# Minibinder mutations against disease resistance protein RPM1

The target is disease resistance protein RPM1 from Vigna.

Target sequence: MDSLKGALGGNPCLRSLWIGKMDAECFPNEGLLPLSLTSLAISHCRNLKELDYKGLHQLSSLKTLSLCLCSNLQCLPEEGLPKSVSYLEIGECPLLKERCQKEGGKDWKKIAHIVTVKIW

Starting binder sequence: QKKLKRILYVLRMLVSMKESLQKENNNTEFVFFDDDEDDEEEDELYNEFLKIFKEVIKILNSKGSKKEKIRKFRRVLRRFYEKFNKLQ

Backbone model:
């Protein structure tokens, strides 16, 4: 985590962030991600249980969100995702996949408006 | 099968990174990958493709001109594609 904070602090104009094997249970902390961010990919974060809406909600430029191999990620934020998100990919996140099913998934309402959704 | 889907995902990520790098405007990229070697669970075949992905991480994080990074990136993508086609 400290390595990530240091790297992000040096680039206030960051547009694309690709994260792998981050050892955190909740991400992102409020204020951590720059407002310029348009693409966020999180993969192999096996301890990640929750996405923090306080860290996401002001990312009005965020278009692409990709979550892969986050086996303990339980649900999307209760408040949903930033409205700017138009591409959502969820791969090998079994708990989240179940939550995002059209039929009975508790998180389906949070993603039904997104132009492109890939879940596998 | 599940392993192929993982490999295709890596390919999509690589293509997206290459396209972003090529656009030249105020696009910046940052890749954080904590290589703690806790991946004993990972499929051996997937790990071979992940090695190629890690090479791209080094290219993107290196000091060098965009032109040089794009050239190296294309070479890595060619190797990824060749290895992927052998699975077909």
């Amino acid at each position: 985590m400290d390595s990530l904070k240091g790297a992000l602090g040096g680039n206030p104009c960051l547009r694309s962030l690709w994260i792998g094997k981050m050892d955190a249970e909740c991400f992102p902390n409020e204020g951590l991600l720059p407002l310029s961010l348009t693409s966020l990919a999180i993969s192999h974060c096996r301890n990640l249980k929750e996405l923090d809406y306080k860290g996401l909600h002001q990312l009005s430029s965020l278009k692409t969100l990709s979550l892969c191999l986050c086996s303990n990620l339980q649900c999307l934020p209760e408040e949903g995702l930033p409205k700017s998100v138009s591409y959502l990919e969820i791969g090998e996140c079994p708990l989240l996949k179940e939550r995002c099913q059209k039929e009975g998934g508790k998180d389906w309402k949070k993603i039904a408006h997104i132009v492109t959704v890939k879940i596998w | 099968q599940k392993k192929l889907k993982r490999i295709l995902y890596v390919l999509r990520m690589l293509v997206s990174m290459k396209e972003s790098l090529q656009k030249e405007n105020n696009n910046t990229e940052f890749v954080f990958f904590d290589d703690d070697e806790d991946d004993e669970e990972e499929d051996e075949l997937y790990n071979e493709f992940l090695k190629i992905f890690k090479e791209v991480i080094k290219i993107l994080n290196s000091k060098g001109s965009k032109k040089e990074k794009i050239r190296k990136f294309r070479r890595v993508l060619r190797r990824f594609y060749e290895k992927f086609n052998k699975l077909q």

Every structure and outcome here is a model's prediction, and none is an experimental result.

## E29L

Q: In the model's view, does E29L make the binder stick better to the target?

A: Yes, it improves predicted binding. E29, on the binder's strand, rests against target S16. L29 instead nestles among target A7, L14 and L17 and forms backbone hydrogen bonds with target S16 and W18, a role previously held by binder F30. As the pose shifts, binder T28 loses its backbone bond to target S16, binder N27 gains one to target R15, and binder Y9 gains a hydrogen bond to target S43.

The strand appears to slide by one residue, probably because leucine suits a hydrophobic patch where glutamate's charge would be costly to bury. This mutant becomes the template, the best design so far, on which further mutations are made and judged.

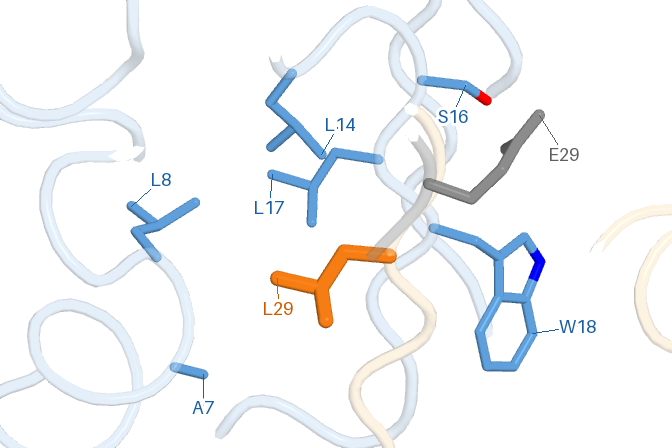
E29L near target A7, L14, S16 and L17, with the old side chain gray, the new one orange and target residues blue. In every panel, a dashed line is a polar contact in that particular model; the text follows the consensus of the predictions, so the two can differ.

## M13Y/N27V/T28H

Q: Does M13Y/N27V/T28H bring about stronger predicted binding than the template's?

A: No, predicted binding weakens greatly, and the template stays. Before mutation, M13 in the binder's first helix touches target W18, binder loop residue N27 pairs its backbone with target R15 and S16, and binder strand residue T28 leans on target S16. The mutant cannot be placed reliably on the target, so there are no new contacts to explain the loss.

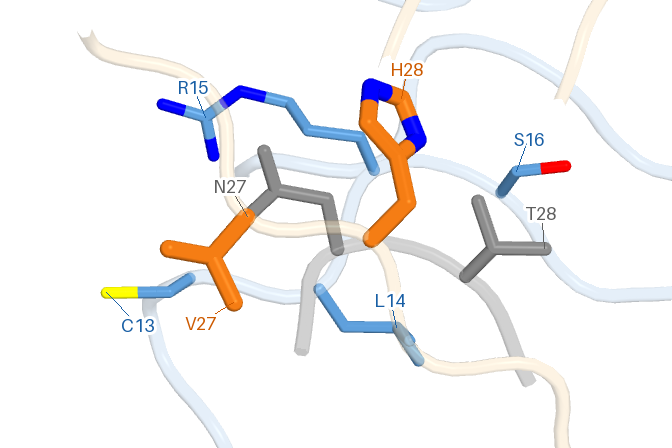
N27V and T28H near target C13, L14, R15 and S16.

## K2E/R6L/F33S

Q: Could you say whether K2E/R6L/F33S is a favourable change for modelled binding?

A: It is predicted to be unfavourable and is dropped. In the binder's first helix, E2 only grazes target E92, which K2 lay against. L6 touches target L69 and W120 but cannot keep R6's salt bridge to target E92. In the binder loop after the strand, S33 retains a backbone bond to target G20 while losing phenylalanine's contacts with target I19 and M22. Binder Y9 also loses its hydrogen bond to target S43. Any of these losses could contribute.

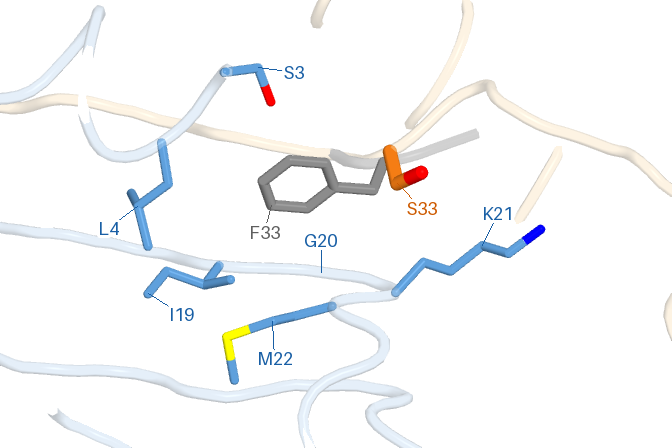
F33S near target I19, G20, K21 and M22.

## K2R

Q: Could K2R give the binder a tighter predicted hold on the target?

A: No, the computed hold stays similar, and K2 remains. Arginine keeps the positive charge near the start of the binder's first helix but makes less contact with target E92, suggesting that this contact matters little.

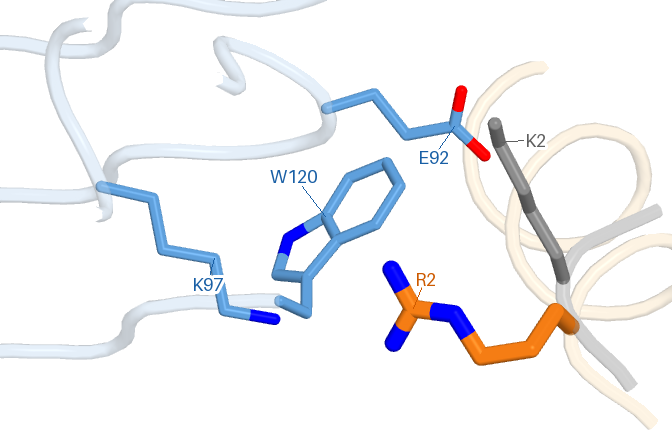
K2R near target E92, K97 and W120.

## F33P

Q: Would the F33P mutant be expected to outcompete the template for the target?

A: Plausibly not; they look evenly matched in the model, so the template stands. Proline has no amide hydrogen to donate, and the binder loop loses its backbone bond to target G20, along with contacts to target I19 and M22. P33 still touches target K21. A new salt bridge from binder D35 to target K21 may compensate.

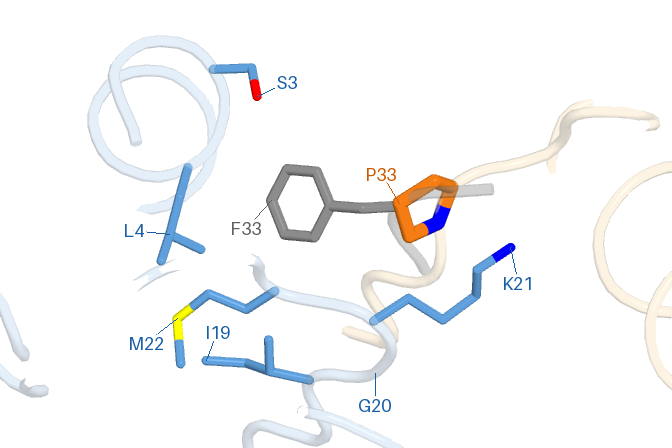
F33P near target I19, G20, K21 and M22.

## R12E/N26Y/F32L

Q: Does R12E/N26Y/F32L favour predicted binding or disfavour it?

A: It disfavours predicted binding and is set aside. Reversing the charge of R12, in the binder's first helix, removes a salt bridge to target E89, and E12 only brushes target K118. Binder loop residue Y26 keeps the backbone hydrogen bond to target N11, while strand residue L32 meets target W18, G20 and K21 as F32 did. The lost bridge is a plausible cause, though the smaller side chain at binder position 32 may also matter.

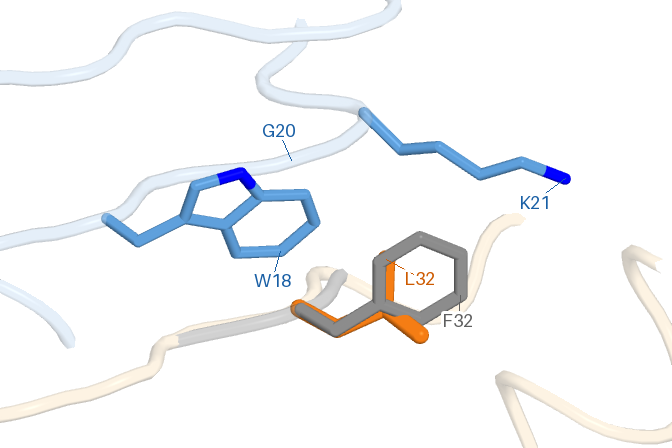
F32L near target W18, G20 and K21.

## K2P/R6A/E41W

Q: In the model's view, does K2P/R6A/E41W make the binder stick better?

A: No, predicted binding stays roughly where it was, and the template is unchanged. Binder P2 and A6 scarcely reach the target, and the bridge from binder R6 to target E92 disappears. Binder loop position 41 trades a salt bridge with target R46 for tryptophan contacts with target H44 and L69, while binder D35 gains a bridge to target K21. Gains may offset losses, or the original bridges may contribute little.

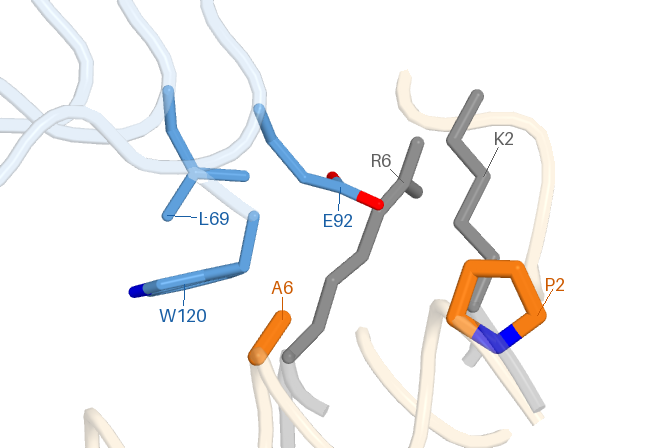
R6A and K2P near target L69, E92 and W120.

## K5F/F32Y/F53A

Q: Does K5F/F32Y/F53A bring about stronger computed binding than the template's?

A: No, computed binding weakens, and the mutant is discarded. In the binder's first helix, F5 lies against target W120 as K5 did. On the binder strand, Y32 gains a hydrogen bond to target H44 but leaves target W18. Shortening F53 in the binder's second helix removes another contact with that tryptophan. Binder Y9 and S16 now lean on target W18, but Y9 loses its hydrogen bonds to target W18 and S43. Disturbed aromatic packing may contribute, though the mutations' effects cannot be separated here.

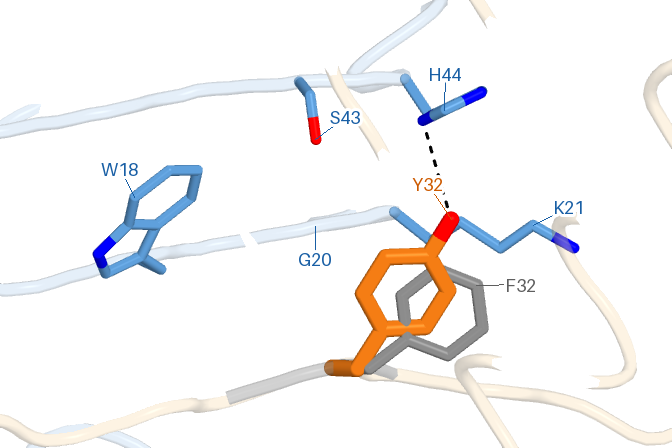
F32Y near target W18, G20, K21 and H44.

## N27D

Q: Could you say whether N27D is a favourable change for modelled binding?

A: It is predicted to be neutral, and the template stays. Like asparagine, aspartate in this binder loop rests on target R15 and pairs with the backbone of target R15 and S16. Those bonds use main-chain atoms, which may explain why the added charge makes little difference.

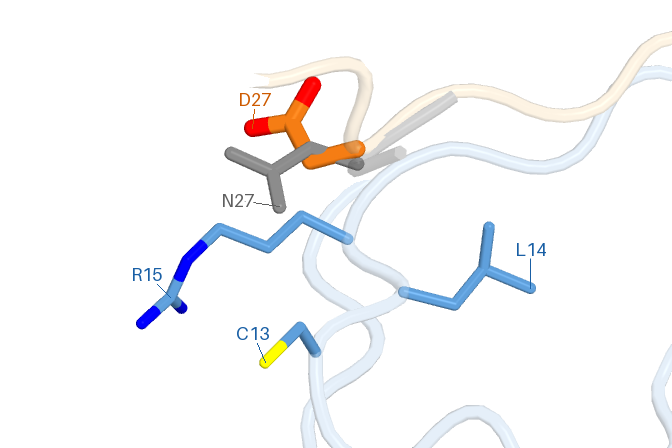
N27D near target C13, L14 and R15.

## K5R/R6E/F33E

Q: Could K5R/R6E/F33E give the binder a tighter predicted hold?

A: No, the predicted hold is looser, and none of these mutations is kept. Binder R5 still touches target W120 and adds a salt bridge to target E92, but binder E6 replaces its own bridge with a negative charge beside that glutamate. Binder E33 keeps the backbone bond to target G20 while losing contact with target I19 and M22. Binder Y9 again loses its bond to target S43. Repulsion and lost contacts plausibly outweigh the new bridge.

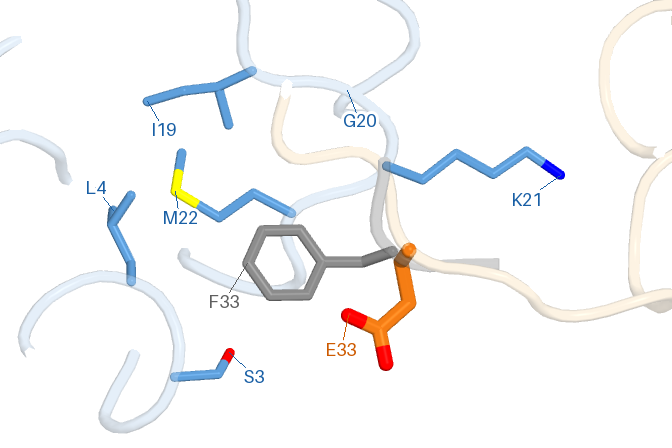
F33E near target I19, G20, K21 and M22.

## F33V

Q: Would the F33V mutant be expected to outcompete the template?

A: Plausibly not; the prediction has them about level, so the template remains. Binder V33 gives up contact with target I19 and K21 but still touches target M22 and bonds to the backbone of target G20. A large ring seems unnecessary here.

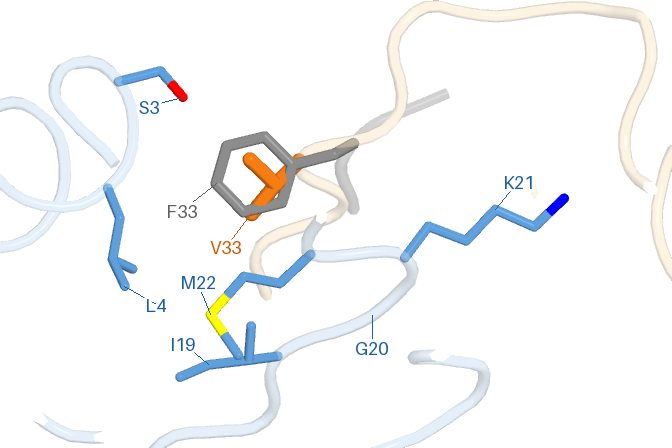
F33V near target I19, G20, K21 and M22.

## Y9W/L29I/D39A

Q: Does Y9W/L29I/D39A favour predicted binding or disfavour it?

A: It strongly disfavours predicted binding and is dropped. In the binder's first helix, W9 still lies against target S43, C68 and W120, but lacks tyrosine's hydrogen bonds to target W18 and S43 and its contact with target L69. Binder I29 keeps leucine's partners, and binder loop residue A39 loses only a faint contact with target K21. The missing tyrosine hydroxyl is the most visible suspect, although isoleucine's different branching could also matter.

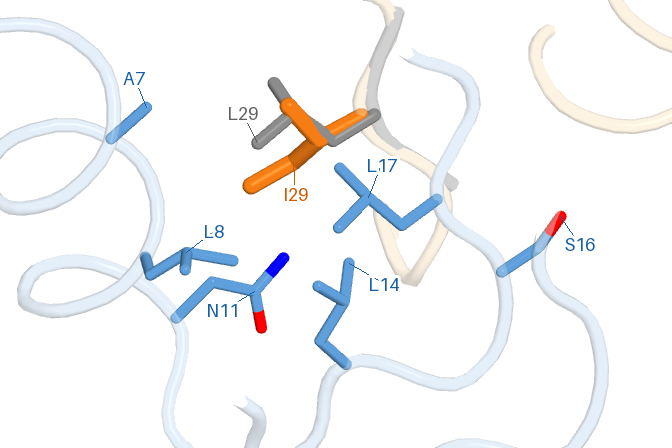
L29I near target A7, L14, S16 and L17.

## N27D/V31I/F33V

Q: In the model's view, does N27D/V31I/F33V make the binder stick better?

A: Yes, it improves predicted binding, and all three mutations join E29L in the new template. On the binder strand, I31 keeps valine's contact with target L4 and its backbone bonds to target W18 and G20, and also reaches target I19. Binder D27 keeps the same partners, while V33 touches target M22 and adds a backbone hydrogen bond to target S3. Elsewhere, binder D34 pairs with the backbone of target K21, despite nearing the like charge of target D23, and binder L50 meets target H44.

N27D and F33V are each neutral alone, which points to V31I, perhaps through fuller hydrophobic packing. It may still depend on the other two.

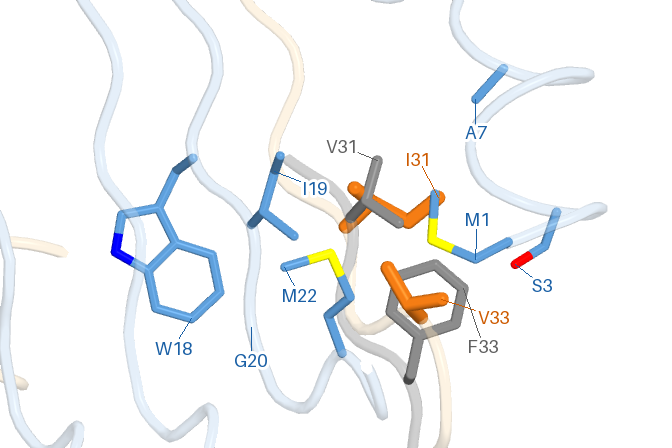
F33V and V31I near target S3, W18, I19, G20 and M22.

## F32Q/V33K/D39V

Q: Does F32Q/V33K/D39V bring about stronger computed binding than the template's?

A: No, computed binding weakens, and the template stands. Binder Q32 keeps phenylalanine's neighbours but offers them a polar side chain. Binder K33 gains a salt bridge to target D23 while losing contact with target M22 and hydrogen bonds to target S3 and G20. Binder V39 gives up aspartate's bridge to target R46. Binder I31 also moves from target L4 and I19 to L17, and binder D34 loses its backbone bond to target K21, suggesting that the end of the strand pairing frays.

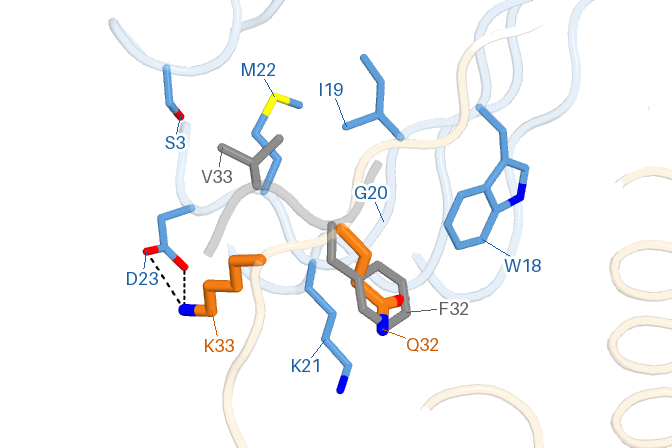
V33K and F32Q near target W18, G20, M22 and D23.

## K2R on the current template

Q: Could K2R give this template a tighter predicted hold?

A: No, the modelled hold stays similar, and K2 is retained. Both lysine and arginine only skim target E92, so there seems little to gain. Binder N26 loses its backbone hydrogen bond to target N11 at no apparent cost.

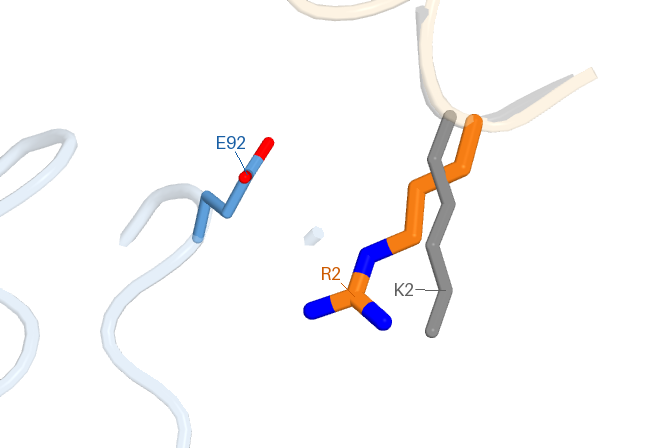
K2R near target E92.

## K5F

Q: Would the K5F mutant be expected to outcompete the template?

A: No, the prediction suggests it would lose, so K5 stays. Both side chains lie against target W120. Binder E42 gains a salt bridge to target R46, and binder N26 loses its bond to target N11, a loss tolerated with K2R. The contacts do not explain this result.

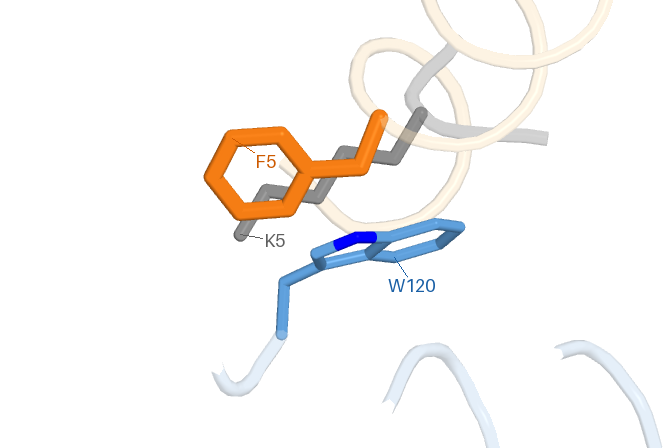
K5F near target W120.

## What the predictions favour

The best design is E29L/N27D/V31I/F33V, predicted to bind far better than the start, with a confidently modelled interface.

Final binder sequence: QKKLKRILYVLRMLVSMKESLQKENNDTLFIFVDDDEDDEEEDELYNEFLKIFKEVIKILNSKGSKKEKIRKFRRVLRRFYEKFNKLQ

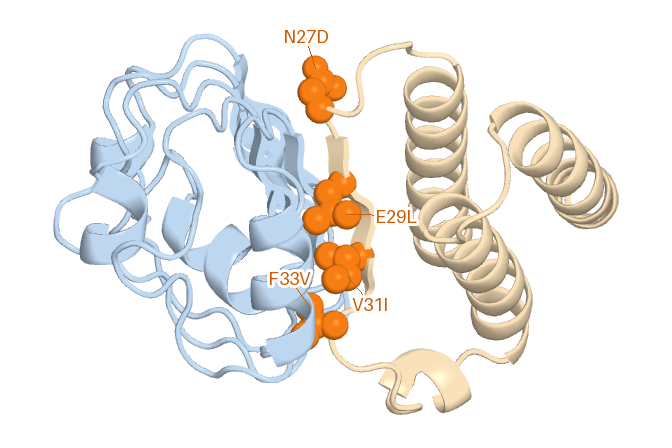
The whole final complex, with the target pale blue, the binder pale orange and side chains that differ from the start as orange spheres.

The predictions favour a binder strand and flanking loops that pair with the target backbone from R15 to K21 and carry aliphatic side chains. Leucine at binder position 29 fits target A7, L14 and L17, and isoleucine at 31 appears to suit target L4 and I19. Binder position 33 accepts phenylalanine, valine or proline, and positions 2 and 27 tolerate some change.

Around the strand, the favoured design sets binder M13, F30, F32, F53 and I57 against target W18. It keeps binder Y9 hydrogen-bonded to target W18 and S43, and binder K5 against target W120. Binder R6 and R12 form salt bridges with target E92 and E89 respectively, though R6 is dispensable in one combination.

The clearest thing to avoid is phenylalanine at binder position 5, along with a return to glutamate at 29. With less certainty, because the mutations come in groups, the predictions also argue against polar or charged side chains at binder position 33, replacing binder F32, acidic residues facing target E89 or E92, the combination M13Y/N27V/T28H, and changes that cost binder Y9 its hydrogen bonds.